The surface that the binder covered on its target, a DUF2255 family protein from Actinomycetes, combined loops rich in aromatic and charged residues, a short stretch of strand, and a helical patch of glycine, alanine and proline. The binder was a helical minibinder of 83 residues. Nothing was measured: all structures and effects on binding were computed predictions.

Target sequence: MTPEELTLVCAAEELEIAARRWTPIWVVCVGAHPYVRSWYRRDTGWFAHVLKAGRAAVRVPGLQIDVTVEDIGALPAGLRSDIDAAYRTKYGRYGAGGVGPMVTDAAAATTLRLS

Starting binder sequence: SLEYKNAALAFKYFLQLFISEEQAEEMMKYLAENPELLDELLALFEKFIDDPDYHPADLVKKPDAPKKQFDKIMEIYNKYAGQ

The predicted pose of the binder on its target:
């Protein structure tokens, strides 16, 4: 992922990930990588699909690219804290009902790194 | 179980899309004391979110279906709780 591509992905309100269909999901960035999460389940939907494939097409306004998907489920505590904070900063305006589900232990266990 | 606890926490946050944190906590306290009702409401909630592409982004942008689901949950809850 080029620096220009990273800038577009990180600035996007939503990222669409291609599984059975283009699925709009939230995306946050820590360091040089975007991260995405499911809600609390690992075994259905877009999450299970892209995890099994290890790759996915993603798109944001002005960009469509293929990325490598890495399951980082057992996060180091420092990285987990940074990713949780990124969700709260980017999406906290939707309130606890919106952002709260994304920063639980169950949600953190669904963290994927995009490259 | 951990799976059950994860579902109950997700359900509480779903309620918080429509009611305050204090109201959601009070409801969950009542449900903890009334496990048959909690089981019924969690089953309805899990059936609603069993869409393979479900994500909170859709909940905040497309609230019609979540609102209808919330109203159904509240109708059952209020009838049971005598509200």
């Amino acid at each position: 992922m080029t620096p220009e591509e990273l800038t577009l992905v990180c600035a996007a309100e939503e990222l669409e990930i291609a599984a059975r269909r283009w699925t709009p999901i939230w995306v946050v960035c820590v360091g040089a990588h975007p991260y995405v999460r499911s809600w609390y389940r690992r075994d259905t939907g877009w999450f299970a699909h892209v995890l099994k494939a290890g790759r996915a097409a993603v798109r944001v306004p002005g960009l469509q690219i293929d990325v490598t998907v890495e399951d980082i489920g057992a996060l180091p505590a420092g990285l987990r804290s940074d990713i949780d904070a990124a969700y709260r900063t980017k999406y906290g305006r939707y309130g606890a009902g919106g952002v709260g589900p994304m920063v639980t232990d169950a949600a953190a266990a669904t963290t994927l790194r995009l490259s | 179980s951990l799976e059950y606890k994860n579902a109950a926490l997700a359900f509480k946050y779903f309620l918080q899309l429509f009611i305050s944190e204090e109201q959601a906590e009070e409801m969950m306290k009542y449900l903890a004391e009334n496990p048959e009702l909690l089981d019924e409401l969690l089953a309805l909630f899990e059936k609603f979110i069993d869409d393979p592409d479900y994500h909170p982004a859709d909940l905040v942008k497309k609230p019609d279906a979540p609102k209808k689901q919330f109203d159904k949950i509240m109708e059952i809850y209020n009838k049971y709780a005598g509200q």

At the start, the binder's Phe45, Ile49, Tyr54, Pro56 and Leu59 gathered around target Trp39. From the binder's first helix, Tyr13 and Leu17 lay against the glycine-rich patch, while binder Asp50, Asp53 and Lys61 formed salt bridges with target Arg41, Arg21 and Glu14, respectively. Each variant was built on and compared with the reference, meaning the best design up to that point.

H55L scored below the starting design. In the binder loop preceding the fourth helix, His55 had rested against target Ile25 and Trp26 and made a hydrogen bond to the backbone of target Arg37. Leucine instead touched target Thr23, Pro24 and Trp46. Its side chain cannot form hydrogen bonds, and the new nonpolar contacts may not have repaid that loss.

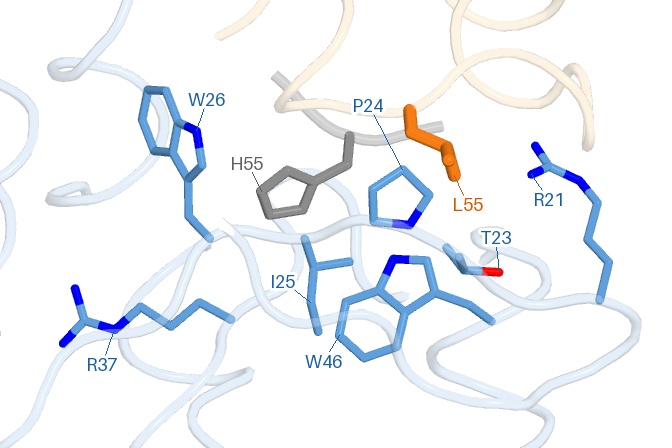
H55L beside target Pro24, Ile25, Trp26, Arg37 and Trp46, with the old side chain gray, the new one orange and target residues blue. Throughout, dashed lines are the polar contacts of just the one model drawn; the description keeps to bonds found in a majority of the models.

L9T+H55T+D58T was predicted to boost binding and became the reference. Thr55 traded the histidine's contacts for a hydrogen bond to the backbone of target Pro24, and Thr58, in the fourth helix, packed against that same proline, which aspartate had only grazed. In the first helix, Thr9 kept little of leucine's contact with target Thr104. Threonine offers both a hydroxyl and a methyl group, which plausibly suited the target strand, but no single change could be credited.

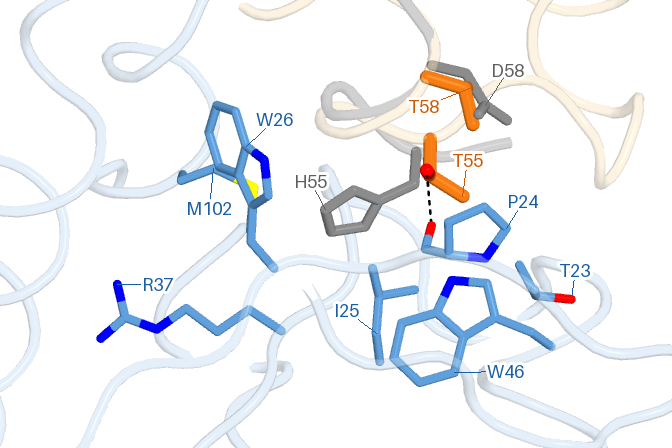
H55T and D58T near target Thr23, Pro24, Ile25, Trp26 and Arg37.

D51E scored above the new reference and was carried forward. Asp51, in the binder's third helix, had formed a salt bridge with target Arg21, whereas the longer glutamate only brushed target Arg20 and Arg21. Binder Asp53 also left Arg21, settling against target Gly45 and hydrogen bonding to the backbone of target Trp46, and binder Glu46 gained a salt bridge with target Arg41. The benefit may therefore have come through neighboring residues.

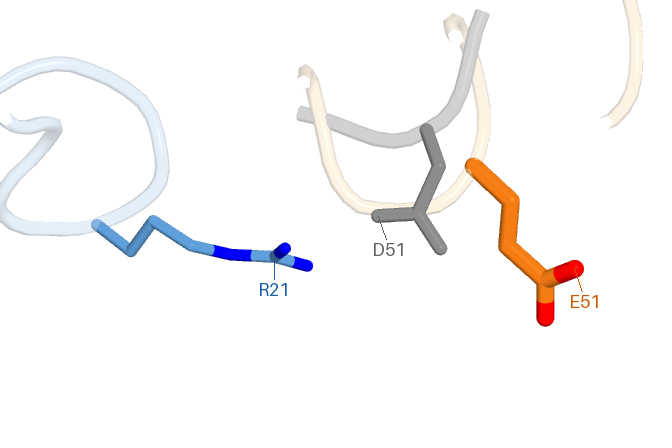
D51E beside target Arg21.

With Y13H, predicted binding was weaker. Tyr13 had stretched from the first helix across target Ala96, Gly100 and Pro101, and the smaller histidine ring reached only the latter two. Glycine leaves the target backbone exposed, making a surface that a broad aromatic ring probably covered better.

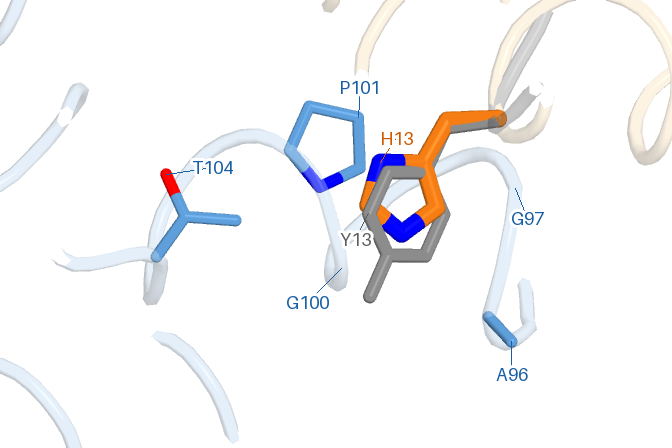
Y13H against target Ala96, Gly97, Gly100 and Pro101.

Y13S was expected to be a much weaker binder. Of the tyrosine's target partners, serine retained only Pro101. From tyrosine to histidine to serine, the outcome worsened as the side chain shrank, suggesting that coverage of the patch mattered and that a hydroxyl alone was no substitute.

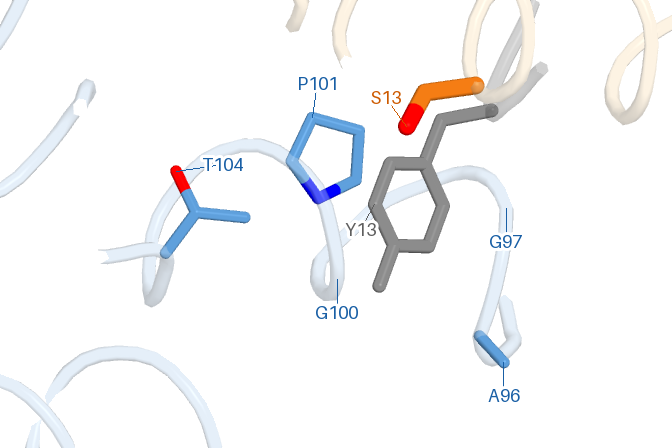
Y13S against target Ala96, Gly97, Gly100 and Pro101.

A57V was predicted to diminish binding. Ala57, in the fourth helix, had fitted against target Glu14, Ile25 and Trp26. Valine kept these and added target Pro24, and binder Tyr13 gained target Thr104. However, binder Val60 lost target Trp26, and binder Ala10 lost target Trp39. The extra bulk may have nudged the binder away from both tryptophans.

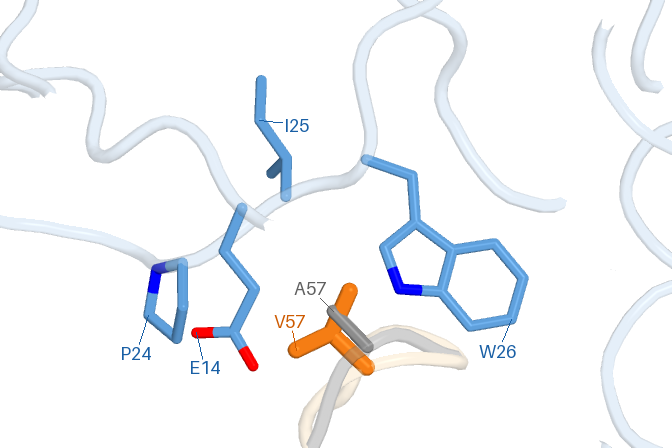
A57V among target Glu14, Pro24, Ile25 and Trp26.

F45N+I49K+V60A scored far below the reference. In the third helix, Phe45 had contacted target Trp39 and Tyr40, with Ile49 also on Trp39, while Val60 in the fourth helix had met target Trp26 and Tyr94. The variant could not be placed reliably on the target, so its contacts were unknown. Making two hydrophobic side chains polar and shortening a third probably removed much of the packing against these aromatics, though the separate effects were unresolved.

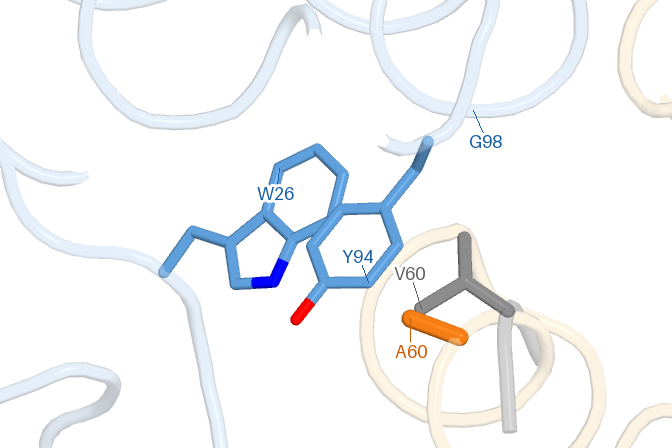
V60A with target Trp26, Tyr94 and Gly98.

L59I was predicted to be damaging. Both side chains reached target Trp39 from the fourth helix, but with isoleucine, binder Ala10 lost its own contact with that tryptophan. Binder Asp53 regained its salt bridge to target Arg21, and binder Glu3 was no longer close to the like-charged target Asp43, yet these did not compensate. Branching nearer the backbone may have disturbed the fit around Trp39.

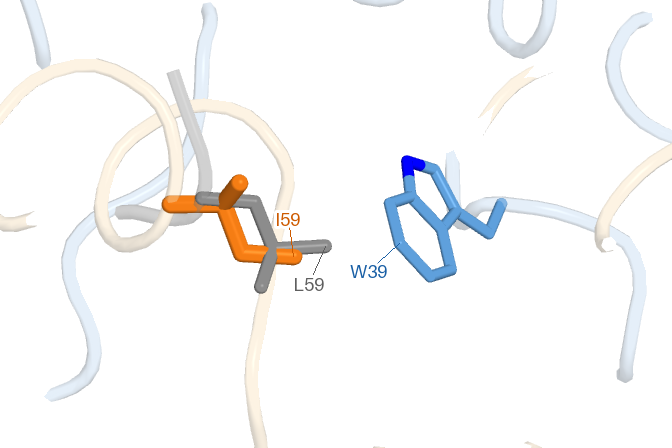
L59I beside target Trp39.

Predicted binding was stronger with P52D, which was kept in the reference. At this position at the end of the third helix, proline and aspartate both hydrogen bonded through their backbone to target Arg21. Elsewhere, the close approach of binder Glu3 to target Asp43 disappeared. Less repulsion, or a negative charge near the arginine, might have helped, but the direct contacts did not explain the gain.

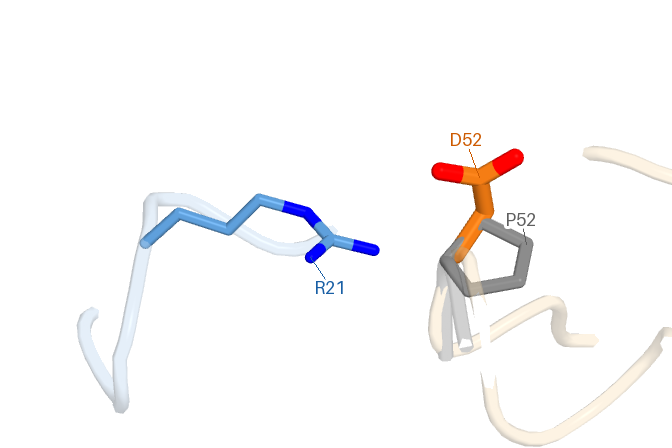
P52D beside target Arg21.

F18L+Y54I+K62D was predicted to diminish binding greatly. Binder position 18 in the first helix and position 62 in a loop made no lasting target contact before or after, and loop position 54 only skimmed target Trp39. Elsewhere, binder Phe14, Leu17 and Ile49 gained packing, but binder Asp50 lost its salt bridge to target Arg41 and binder Asp53 left target Gly45. The changes may have acted indirectly, through the binder's own shape.

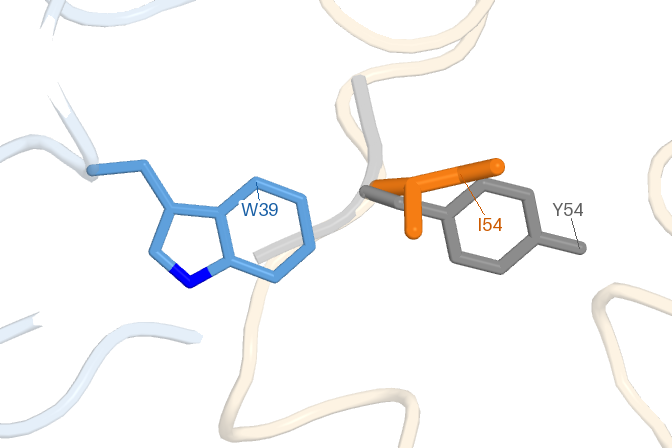
Y54I near target Trp39.

Q16M+I49V+T55Q scored below the reference. In the first helix, Met16 packed against target Ala96, which glutamine had hardly reached, and Val49 preserved the contact with target Trp39. Gln55 lay against target Trp39 and Trp46 but gave up the hydrogen bond to target Pro24. As with H55L, losing a bond to the target backbone was a plausible cost, although the other two changes could have contributed.

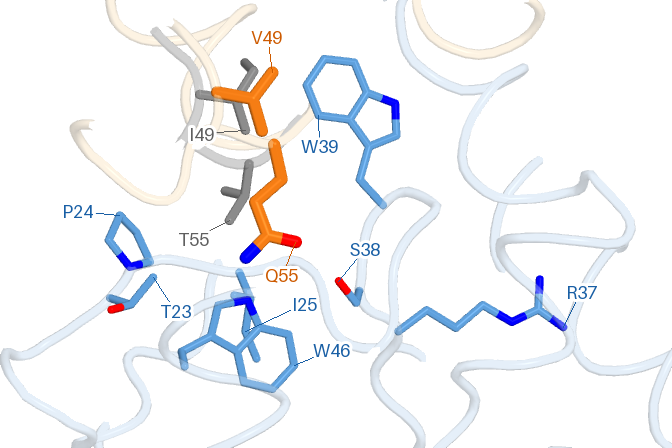
T55Q and I49V near target Pro24, Trp39 and Trp46.

Y54I alone was expected to be a weaker binder. The tyrosine's faint contact with target Trp39 vanished, and the adjacent binder Asp53 paired with target Arg21 at the expense of its packing on target Gly45 and its hydrogen bond to target Trp46. Tyr54 may thus have held the loop in shape. The penalty was smaller than for F18L+Y54I+K62D, implying that at least one of those other changes had added to the damage.

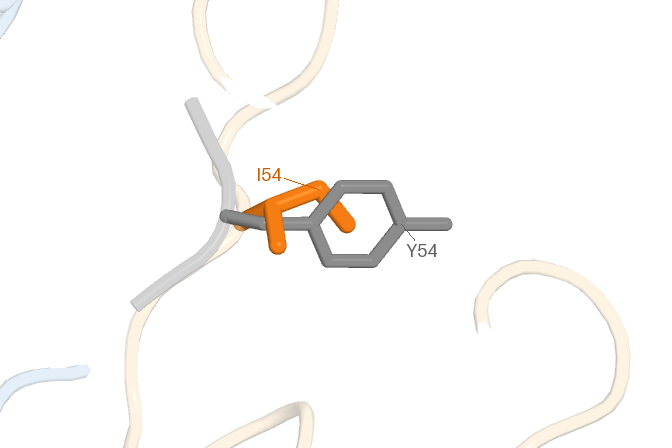
Y54I, with no target residue close enough to be drawn.

L59M was predicted to be tolerated, scoring about level with the reference, which kept its leucine. Methionine still packed against target Trp39, although binder Tyr13 lost target Ala96 and binder Val60 lost target Trp26. A flexible, unbranched chain apparently adapted to this site better than isoleucine had.

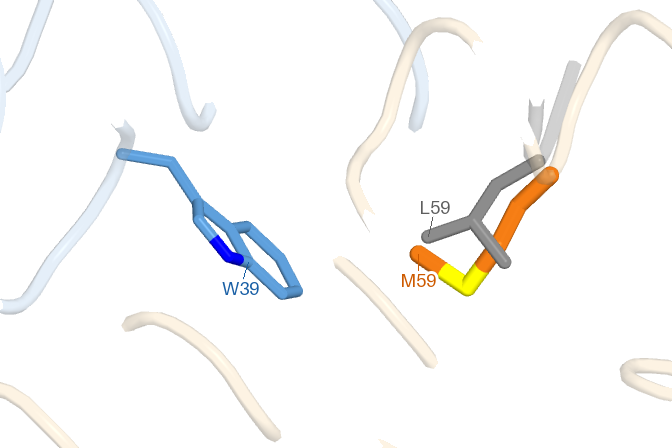
L59M beside target Trp39.

For F45L, predicted binding was weaker. Phenylalanine had lain against both Trp39 and Tyr40 of the target, whereas leucine held no consistent contact with it. Hydrophobic character alone seemed insufficient without the reach and flat face of the ring.

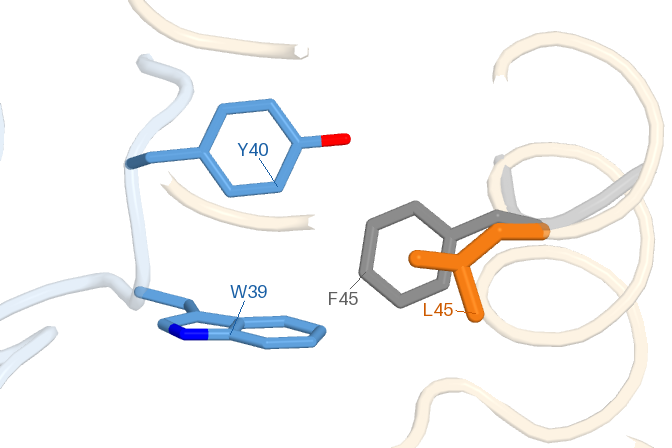
F45L with target Trp39 and Tyr40.

D52E scored below the reference. Glutamate retained both the negative charge and the backbone hydrogen bond to target Arg21, so the contacts offered no explanation. The result did suggest that charge alone had not accounted for the advantage of aspartate.

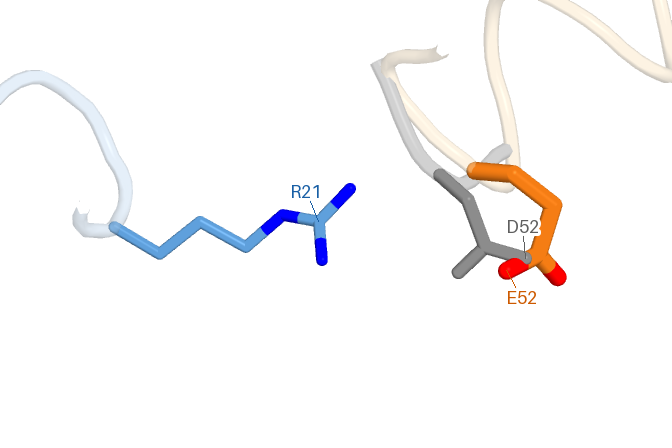
D52E beside target Arg21.

F45V was predicted to be severely damaging. Like leucine, valine failed to maintain contact with target Trp39 and Tyr40, but here the disruption spread. Binder Tyr13 lost target Ala96, binder Asp50 lost target Arg41, binder Asp53 exchanged target Gly45 for Arg21, and binder Glu3 again approached target Asp43. Valine is shorter than leucine and less suited to a helix, either of which could have deepened the loss.

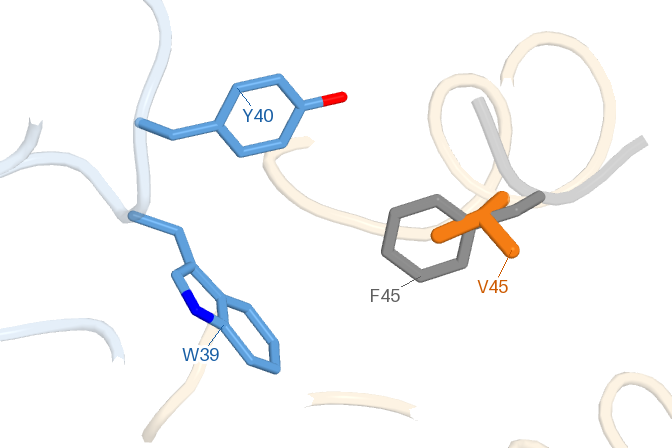
F45V with target Trp39 and Tyr40.

N6W+A10Y+D53R was expected to be a weaker binder. In the first helix, Trp6 kept asparagine's contact with target Ala106. Tyr10 kept alanine's packing on target Trp39 and Tyr40, adding target Pro101 and a hydrogen bond to the Trp39 backbone. Arg53, however, abandoned target Gly45 and Trp46 and brought a positive charge near target Arg21. Binder Glu51 and Asp52 gained contacts, but binder Phe45 lost both aromatic partners and binder Glu46 lost target Arg41. Repulsion and displacement of Phe45 were both plausible causes.

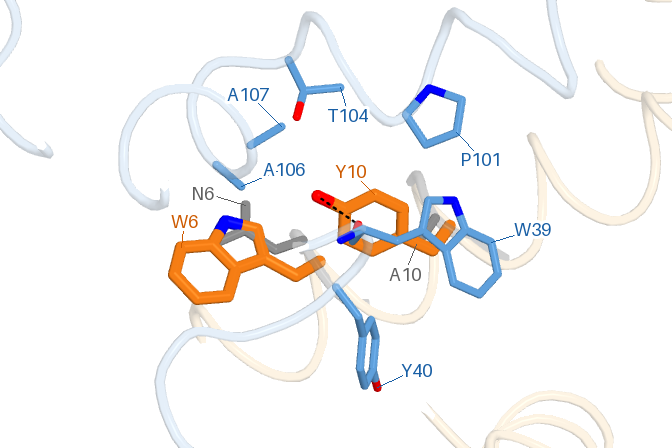
A10Y and N6W near target Trp39, Tyr40, Pro101 and Ala106.

The best design overall carried L9T+D51E+P52D+H55T+D58T. It scored far above the starting design, and its interface was predicted with confidence.

Final binder sequence: SLEYKNAATAFKYFLQLFISEEQAEEMMKYLAENPELLDELLALFEKFIDEDDYTPATLVKKPDAPKKQFDKIMEIYNKYAGQ

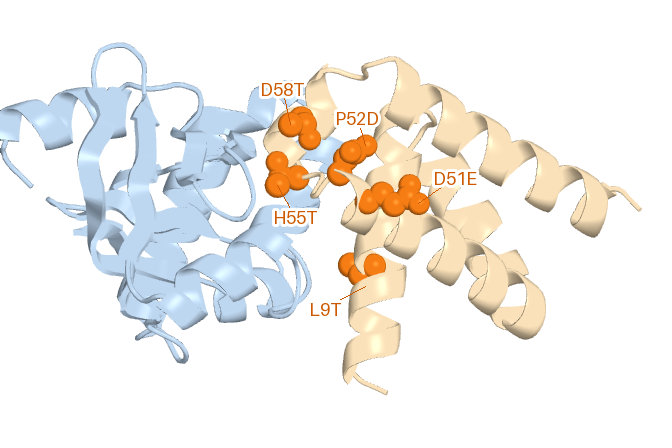
The whole final complex, with the target pale blue, the binder pale orange and the side chains that differ from the start as orange spheres.

The predictions favored a binder that surrounded target Trp39 and Trp26 with closely fitting nonpolar side chains. Around Trp39, that meant the binder's aromatic Phe45 and leucine or methionine at position 59, accompanied by Ala10, Ile49 and Pro56. Against Trp26, it meant a small Ala57, accompanied by Pro56 and Val60. The target's glycine-rich patch was best served by the broad ring of binder Tyr13.

Around this core, the favored design placed short polar residues: Thr55 and Asp53 bonded to the backbone of target Pro24 and Trp46, and Thr58 packed on that proline. Binder Glu46 and Asp50 paired with target Arg41, and binder Lys61 with target Glu14. Glu51, Asp52 and Tyr54 were preferred in the binder despite little direct side-chain contact. The predictions argued against smaller side chains at binder positions 13 and 45, valine at 57, isoleucine at 54 or 59, giving up the hydrogen bond at 55 and, less certainly, a positive charge near target Arg21.